# Side-chain replacements in a nanobody against a Beutenbergiaceae protein

Target sequence: MSADDDLRTGPRADLVAALRAARPTDPTLCEGWEARHLAAHVVLRERRPVQVALSMARSVDPTAGLADGARDAEGYARLVDQVEEGPSRLSPLEWAPVANVVEFLVHAADVRRGNGLPETQAELPEHLTTAVWRSVRPMATLRYRRSAARGGVGLVLVSPLARAVLARGERSAVLSGTPLELALWVSGRERASLATVEGPDDAVAAFLAAHTDLPPHLR

Starting nanobody (VHH) sequence: EVQLVESGGRLVRTGGSLRLSCAASGRTSSELTYGWFRQAPGKEREVVAAILPRFGIMWHADFVKGRFTISRDNAKNTVYLQMNSLKPEDTAVYYCAASYDISFSERYYQYWGQGTQVTVSS

Predicted complex (target, then binder):
Amino acid sequence: MSADDDLRTGPRADLVAALRAARPTDPTLCEGWEARHLAAHVVLRERRPVQVALSMARSVDPTAGLADGARDAEGYARLVDQVEEGPSRLSPLEWAPVANVVEFLVHAADVRRGNGLPETQAELPEHLTTAVWRSVRPMATLRYRRSAARGGVGLVLVSPLARAVLARGERSAVLSGTPLELALWVSGRERASLATVEGPDDAVAAFLAAHTDLPPHLR
Amino acid sequence: EVQLVESGGRLVRTGGSLRLSCAASGRTSSELTYGWFRQAPGKEREVVAAILPRFGIMWHADFVKGRFTISRDNAKNTVYLQMNSLKPEDTAVYYCAASYDISFSERYYQYWGQGTQVTVSS
Repeated sequence: MSADDDLRTGPRADLVAALRAARPTDPTLCEGWEARHLAAHVVLRERRPVQVALSMARSVDPTAGLADGARDAEGYARLVDQVEEGPSRLSPLEWAPVANVVEFLVHAADVRRGNGLPETQAELPEHLTTAVWRSVRPMATLRYRRSAARGGVGLVLVSPLARAVLARGERSAVLSGTPLELALWVSGRERASLATVEGPDDAVAAFLAAHTDLPPHLR
Repeated sequence: EVQLVESGGRLVRTGGSLRLSCAASGRTSSELTYGWFRQAPGKEREVVAAILPRFGIMWHADFVKGRFTISRDNAKNTVYLQMNSLKPEDTAVYYCAASYDISFSERYYQYWGQGTQVTVSS
């Protein structure tokens, strides 16, 4: 399988594997979401307006309705099969660069780490690790933009691949980990991330305060 | 991020009408689903109405159909709930909420206002 093919299919397959290993009622890192709710979220995001309209016409919650039908093992297995199927294979989107590599990998961790505890997982192939790194840098820059502008505190990301200076300052907080662990940390799953924050006490305190003020992100 | 501020809640008599407003600010878009929820004392929060501006779709819970109407003014980034034929059981704190997901369930809404009190007297 080529790296481009794996960018397209590998992250989805990872999420499907996590979902199949879980029970429909297992918690996830997304507050208030069990595995079935997260699966329904993924399916509906790929559905077309017609399906939304049909659900609405019957007063059926488009997302919660899928999750309600997946409370038992058989319904859940069918819902996870829909996650695996994804959008039409004839769609031009099958040939586009994978837009949601980080989202699928983070959601797989949301399912696997649903008890809120960090865990070591198998090393990702280099092409997936690189794709996550390329995505997490702008995500973190945008998310922390206001904090950096206000505080004069620097922020640096460090991974085995590289370092990225997201904000300059005389004193910097350093967030270190694999690209996936950084993505989990930055997206509001820090409690279950192996990434660590280091630096002078005042820089770390300022960064953590800014991070805590931001709502969790589910993208 | 998205910030939501409700207004317009007050005391009204049974049979009266009231219009609630929800001003949205921040990174708003037509991609968001907006909902009105309510919570009466001692009860669970429940969905009242939802609007999906991207699709031009509006939905209302059965217990308010014919009486309440959700709408949105895109230019003002404001969502409304017009409430007519009010009953004492409509007494509750009303919340505006927003989500990138399409749902009637509060579990899928990421952004919430602080609420506005509606009281319907005999």

The target was a mycothiol-dependent maleylpyruvate isomerase metal-binding domain-containing protein from Beutenbergiaceae, possibly a single domain of it. In the starting model, the binder's CDR2 loop covered a hydrophobic patch around target Pro49 and Met56. Its CDR3 loop reached target Val52, followed the target segment from Asp61 to Ala64, and met a group of rings formed by target Trp33, His37 and His41.

All structures were predicted and all outcomes came from scoring the modelled interfaces, with nothing confirmed by experiment. Every replacement was made in the binder, and each candidate was built from and compared with the current lead. Numbering ran sequentially along each chain, without an antibody scheme.

## CDR3 and the flanking loops

Candidate 1 combined p.Arg27Val with p.Arg107Met and was far inferior by the score. Binder Arg27, in CDR1, had only grazed target Leu142. Binder Arg107, in CDR3, had rested against target Trp33 and His37 and formed hydrogen bonds with target Gly32 and Trp33. Methionine lacks arginine's polar tip, which may have mattered, but the complex could not be modelled reliably and neither replacement was tested alone.

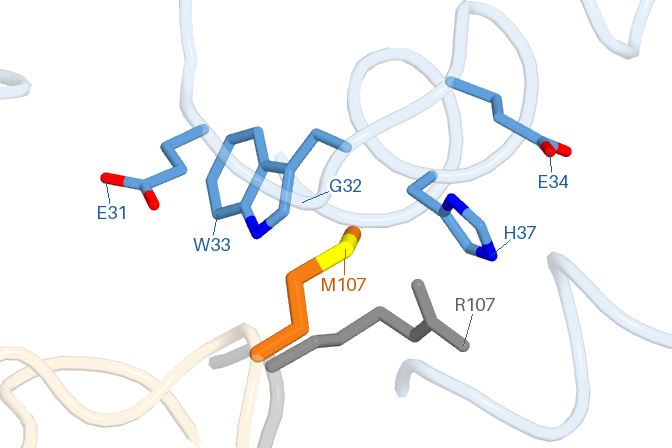
Close-up of p.Arg107Met laid onto the earlier pose near target Gly32, Trp33 and His37, with the old side chain gray, the new one orange and target residues blue. The close-ups each come from a single predicted structure, whose polar contacts are dashed; the text goes by what most predictions agree on, which may be fewer bonds.

Candidate 2, carrying p.Met58Leu and p.Ile102Arg, was predicted to bind much more weakly. Binder Met58, in CDR2, had made no consistent contact, whereas Ile102 in CDR3 had lain against target Val52 and Pro62, with a backbone hydrogen bond to target Thr63. No dependable pose emerged. A charged arginine was plausibly a poor match for these nonpolar neighbours.

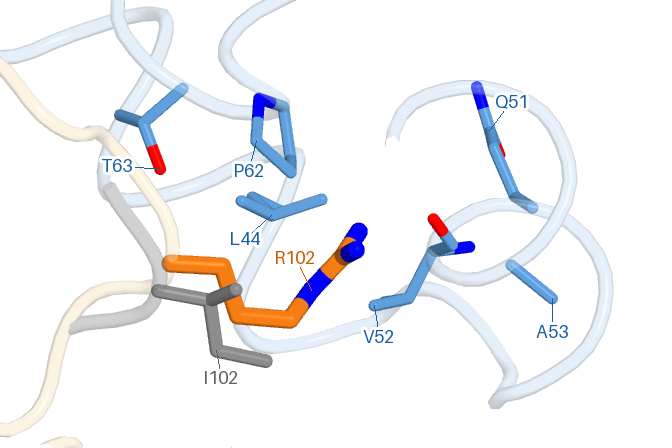
The p.Ile102Arg replacement on the earlier pose, with target Leu44, Val52, Pro62 and Thr63.

With p.Ile57Phe and p.Phe104Gly in candidate 3, predicted affinity decreased sharply. Binder Ile57 in CDR2 and Phe104 in CDR3 had both touched target Met56, and Phe104 had also engaged target Asp61 through packing and a backbone hydrogen bond. The variant's placement was uncertain. Glycine could have left a cavity and loosened the loop, or the larger residue at position 57 could have crowded the patch.

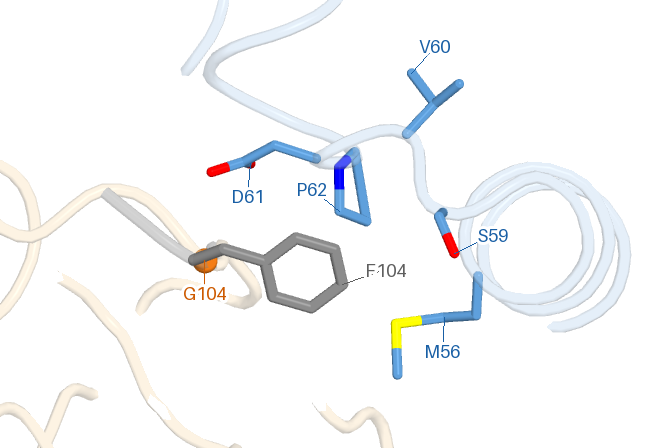
The p.Phe104Gly replacement on the earlier pose, with target Met56, Val60 and Asp61.

Candidate 4 combined p.Arg27Ile with p.Ile102Tyr and was predicted to bind more tightly. Binder Ile27 made no consistent contact. Binder Tyr102 kept isoleucine's contact with target Val52 and the backbone hydrogen bond to Thr63, and lay against target Pro49 and Met56 in place of Pro62. Binder Tyr108 lost its contact with target Ala64. Broader coverage of the hydrophobic patch by the ring was a likely explanation, although the replacements were not separated. Both were carried forward in the new lead.

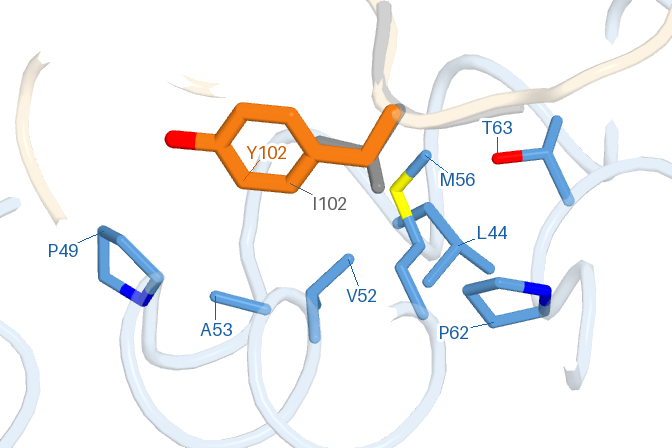
The p.Ile102Tyr replacement among target Pro49, Val52, Met56, Pro62 and Thr63.

## The hydrophobic patch and the Trp33–His37 surface

In candidate 5, p.Tyr102Trp and p.Arg107Asn were predicted to diminish binding greatly. The model gave no reliable arrangement for the complex. Tryptophan may have been too bulky for the space that binder Tyr102 had occupied among target Pro49, Val52 and Met56. The short, polar asparagine may also have covered target Trp33 and His37 less well than arginine had.

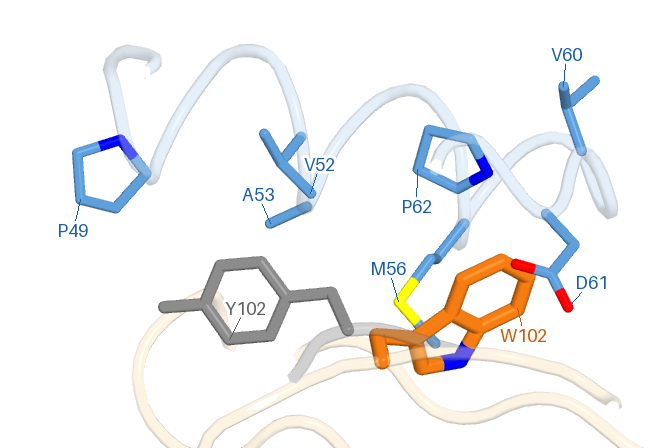
The p.Tyr102Trp replacement on the earlier pose, with target Pro49, Val52 and Met56.

Candidate 6 carried p.Asp101Gln and p.Tyr102Phe, and its predicted binding was much weaker. Binder Asp101, in CDR3, had touched and hydrogen-bonded to target His41, while neighbouring Tyr102 had covered the hydrophobic patch. The pair removed a negative charge and a ring hydroxyl. Without a trustworthy pose, the contacts did not explain why such modest changes cost so much.

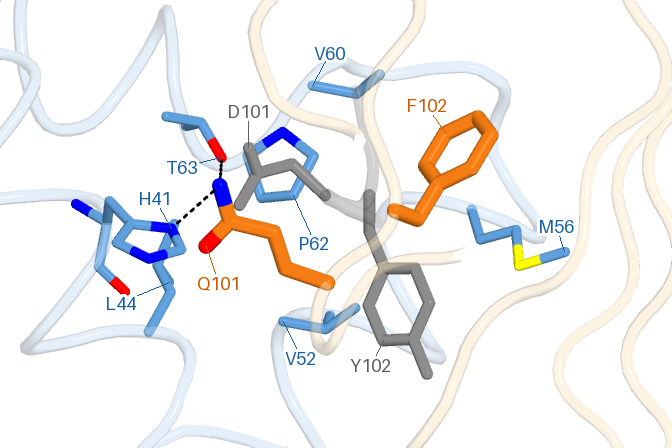
The p.Tyr102Phe and p.Asp101Gln replacements with target His41, Val52, Met56 and Thr63.

Candidate 7, with p.Met58Arg and p.Arg107Lys, was markedly inferior by the score. Binder Met58 had lacked a steady partner, while Arg107 had donated a side-chain hydrogen bond to the backbone of target Gly32. The variant could not be placed with confidence. Lysine preserved the charge but not arginine's flat end group, so shape may have mattered, as may the added charge at position 58.

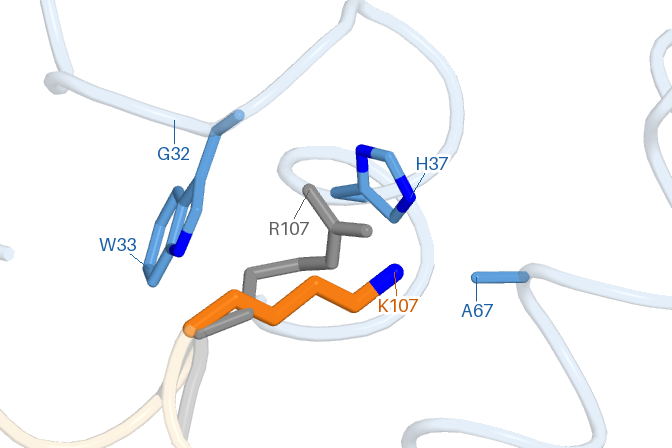
The p.Arg107Lys replacement on the earlier pose, with target Gly32, Trp33 and His37.

With p.Arg54Leu and p.Arg107Ile in candidate 8, predicted affinity increased. In CDR2, binder Arg54 had made no lasting contact, but Leu54 settled against target Pro49 and Val52 as binder Phe55 lost touch with Pro49. Binder Ile107 gave up the bond to target Gly32, yet retained packing against target Trp33 and His37 and backbone hydrogen bonds to Trp33 and Arg219. Binder Tyr102 gained contact with target Pro62 and a backbone-to-backbone bond with Thr63, and binder Tyr108 regained target Ala64. Added nonpolar contact probably helped, and the Gly32 bond appeared dispensable here. Both replacements entered the current lead.

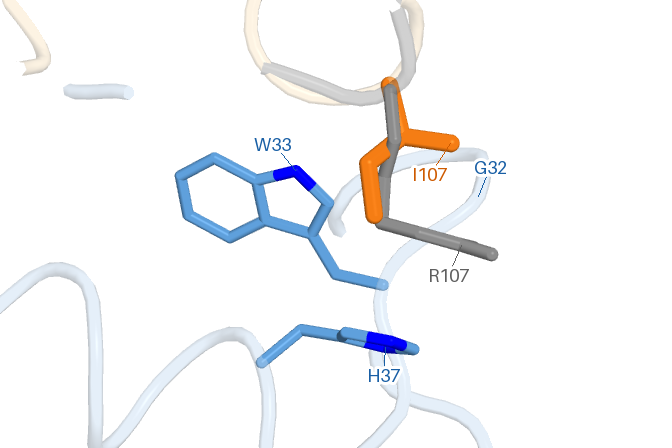
The p.Arg107Ile replacement beside target Gly32, Trp33 and His37.

## The binder's aromatic residues and their neighbours

Candidate 9 paired p.Tyr102Leu with p.Tyr108Glu and was predicted to bind far more weakly. Binder Tyr102 had rested on target Val52 and Pro62. Binder Tyr108, also in CDR3, had spanned target Trp33, His37, Thr63 and Ala64 while hydrogen-bonding to the His37 backbone. No convincing pose was obtained, possibly because both rings were lost and a charge was introduced at a closely packed position.

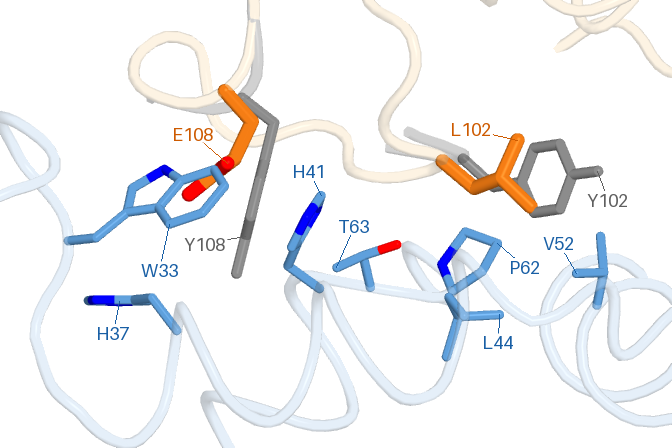
The p.Tyr108Glu and p.Tyr102Leu replacements on the earlier pose, with target Trp33, His37, Val52 and Pro62.

For candidate 10, bearing p.Asp101Lys and p.Tyr111Val, predicted binding was much weaker. Binder Lys101 leaned on target Trp33 instead of bonding to His41, and CDR3 position 111 had no steady contact before or after. Binder Ile107 lost its bond to target Trp33 and its packing on His37, and binder Tyr108 lost Trp33 as well. New contacts from binder Phe55 to target Pro49 and from binder Ser105 to target Asp61 did not compensate. Lysine may have disturbed its neighbours' fit.

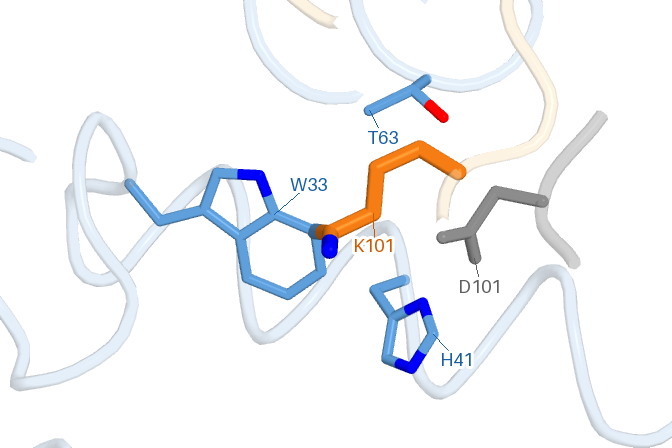
The p.Asp101Lys replacement with target Trp33, His41 and Thr63.

Candidate 11 introduced p.Tyr102Ile and p.Gln110Asp and was far inferior by the score. Binder position 102, facing target Val52 and Pro62, returned to its starting residue, while Gln110 in CDR3 had only brushed target Arg219. The binding mode was unresolved. Since isoleucine had supported a defined interface in the starting design, loss of the ring seemed an incomplete explanation.

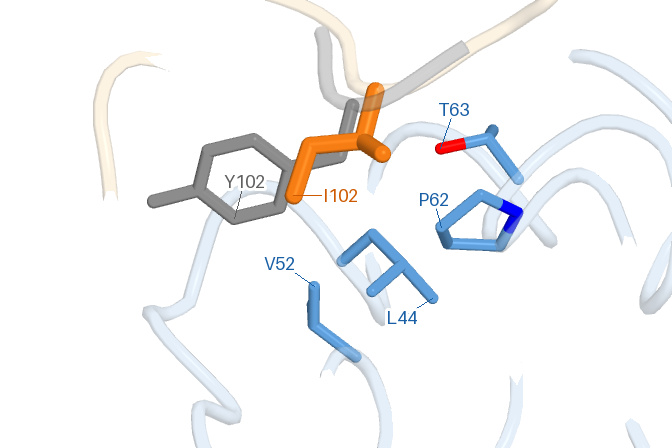
The p.Tyr102Ile replacement on the earlier pose, with target Leu44, Val52, Pro62 and Thr63.

In candidate 12, p.Trp59Val and p.Gln110Glu were predicted to diminish binding severely. Binder Trp59, in CDR2, had covered target Met56, which the much smaller valine might not reach. Binder position 110 again became acidic, with no evident benefit from the nearby target Arg219. The model found no secure placement, and either replacement could have been responsible.

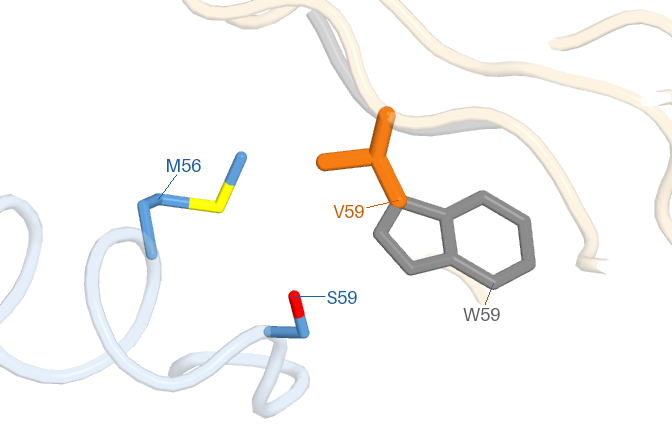
The p.Trp59Val replacement on the earlier pose, with target Met56 and Ser59.

With p.Asp101Ser and p.Tyr108Leu in candidate 13, predicted affinity decreased steeply. The binder shifted, and its Ser101 touched target Thr63 instead of His41. Binder Leu108 still met target Trp33 and Thr63 but lacked tyrosine's contacts with His37 and Ala64. Binder Ile107 also lost target His37 and its bond to Trp33. The smaller side chains apparently failed to hold CDR3 against the target's histidines.

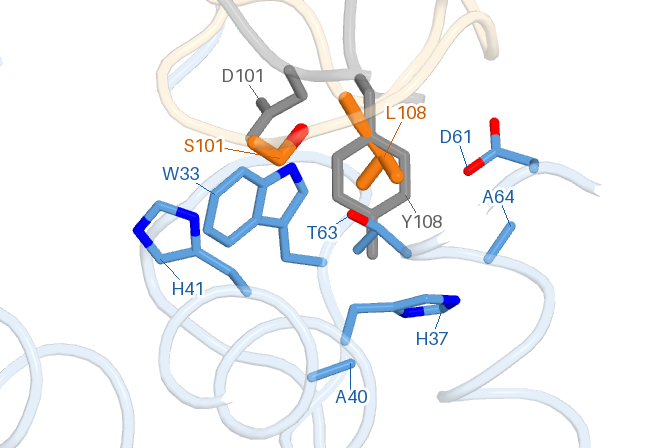
The p.Tyr108Leu and p.Asp101Ser replacements with target Trp33, His37, His41 and Thr63.

## The target loop around Asp61

Candidate 14, carrying p.Phe104Leu and p.Gln110Asp, was predicted to bind much more weakly. Binder Phe104 had fitted against target Met56, Val60 and Asp61, with its backbone bonded to Asp61. Leucine is hydrophobic too, but may not have filled the space of a flat ring. This inference was tentative, because the pose was unreliable and the acidic replacement at the binder's peripheral position 110 had also accompanied other large losses.

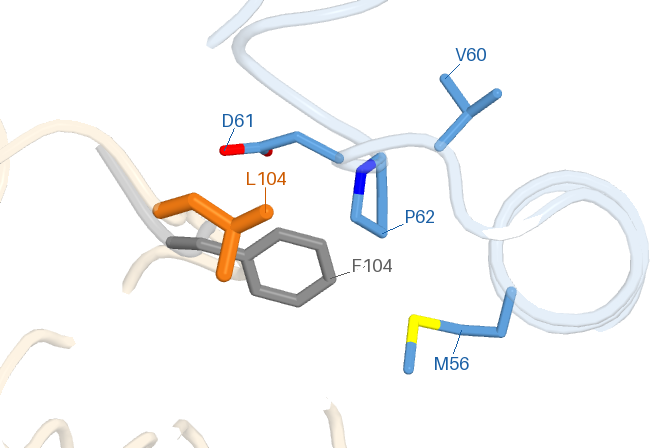
The p.Phe104Leu replacement on the earlier pose, with target Met56, Val60 and Asp61.

Candidate 15 combined p.Ser105His with p.Tyr108Lys and was greatly inferior by the score. Binder Ser105, in CDR3, had made a backbone hydrogen bond to target Asp61, a close approach that histidine might obstruct. Lysine removed the binder ring that had bridged target Trp33, His37, Thr63 and Ala64. No well-defined complex was available to distinguish these effects.

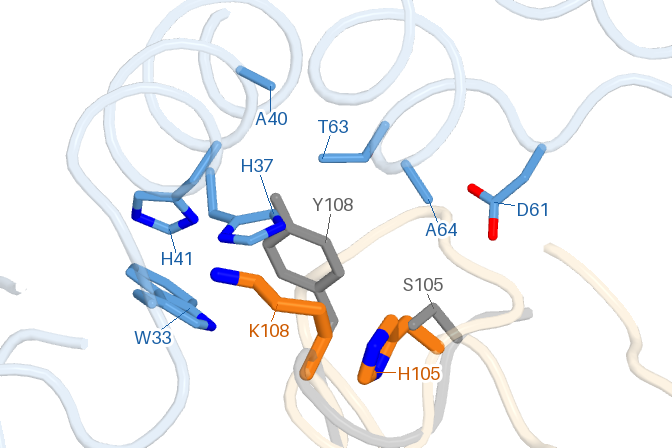
The p.Tyr108Lys and p.Ser105His replacements on the earlier pose, with target Trp33, His37, Asp61 and Thr63.

## The surroundings of target Trp33

Candidate 16 carried p.Leu54Arg and p.Ile107Lys, and its predicted binding was far weaker. Binder Arg54 lost leucine's contacts with target Pro49 and Val52, although binder Phe55 returned to Pro49. Binder Lys107 lay against target Trp33 and His37 and hydrogen-bonded to His37, but lacked the backbone bonds to Trp33 and Arg219. Binder Tyr108 also lost its bond to target His37. Both reduced nonpolar coverage and altered hydrogen bonding may have contributed.

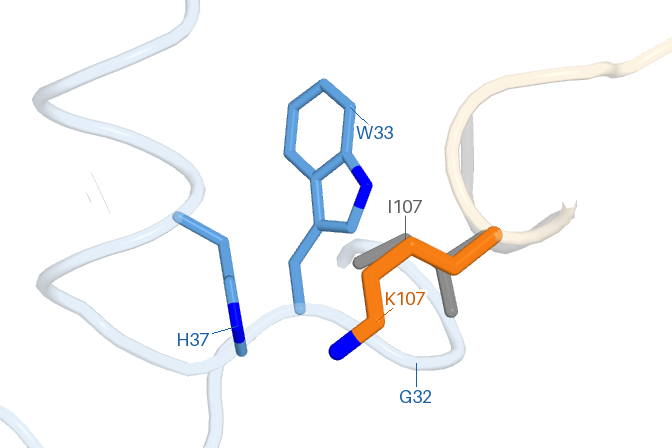
The p.Ile107Lys replacement beside target Gly32, Trp33 and His37.

Candidate 17 paired p.Asp101Gln with p.Ile107Arg and was superior by the score. Binder Gln101 exchanged the interaction with target His41 for packing against Trp33 and Thr63, while binder Arg107 made no consistent contact. Binder Phe55 gained target Pro49, binder Ile57 gained target Val52, and binder Tyr102 traded target Val52 for Leu44. Binder Tyr108 lost target Trp33 and its bond to His37. Closer CDR2 packing may have outweighed these losses. Gln101 had fared poorly alongside Phe102 in candidate 6, so any benefit from it could depend on the surrounding sequence. Both replacements were kept.

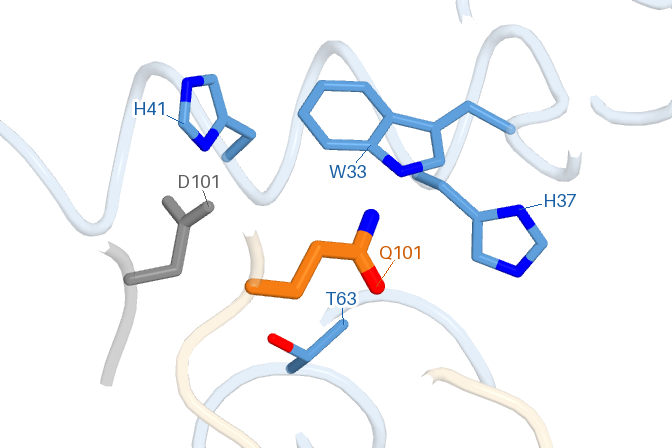
The p.Asp101Gln replacement with target Trp33, His37, His41 and Thr63.

## The complete interface

Candidate 17 was the best design overall, far superior to the start by the score, and its interface was predicted with confidence. It differed from the start by p.Arg27Ile, p.Arg54Leu, p.Asp101Gln and p.Ile102Tyr.

Final nanobody sequence: EVQLVESGGRLVRTGGSLRLSCAASGITSSELTYGWFRQAPGKEREVVAAILPLFGIMWHADFVKGRFTISRDNAKNTVYLQMNSLKPEDTAVYYCAASYQYSFSERYYQYWGQGTQVTVSS

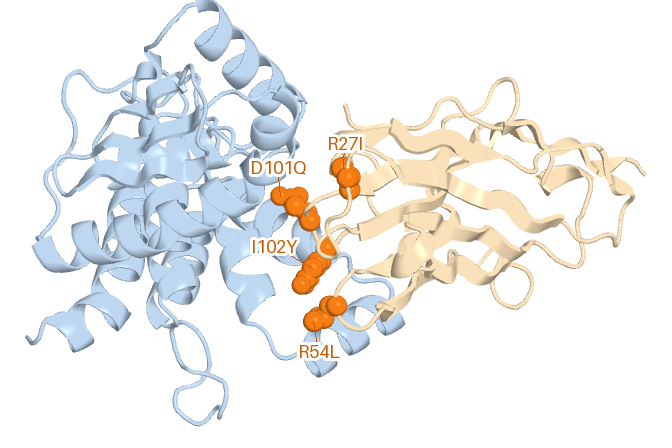
The whole final complex, with the target pale blue, the binder pale orange and the side chains that differ from the start as orange spheres.

The predictions favored a binder that covered the target's hydrophobic patch with nonpolar and aromatic CDR2 side chains. Binder Leu54 and Phe55 met target Pro49, while binder Leu52, Ile57 and Trp59 gathered around target Met56. In CDR3, they favored Tyr102 against target Leu44 and Pro62, Phe104 against the target stretch from Met56 to Asp61, and Tyr108 against target His37, Thr63 and Ala64. Hydrogen bonds ran from the binder's small Ser103 and Ser105 to target Asp61, and from its Tyr102 backbone to target Thr63. At the margin, binder Glu1, Ile27 and Tyr100 met target Asp213, Pro215 and Arg219, respectively.

Binder positions 101 and 107 allowed alternatives: aspartate at 101 with arginine or isoleucine at 107, or glutamine with arginine, as in the best design. The predictions disfavored candidates that removed the rings at 59, 104 or 108, replaced Tyr102 even with another aromatic residue, enlarged Ser105, placed lysine or serine at 101, placed lysine, methionine or asparagine at 107, or made 110 acidic. Because replacements were always made in pairs, these preferences applied most securely to the combinations tested.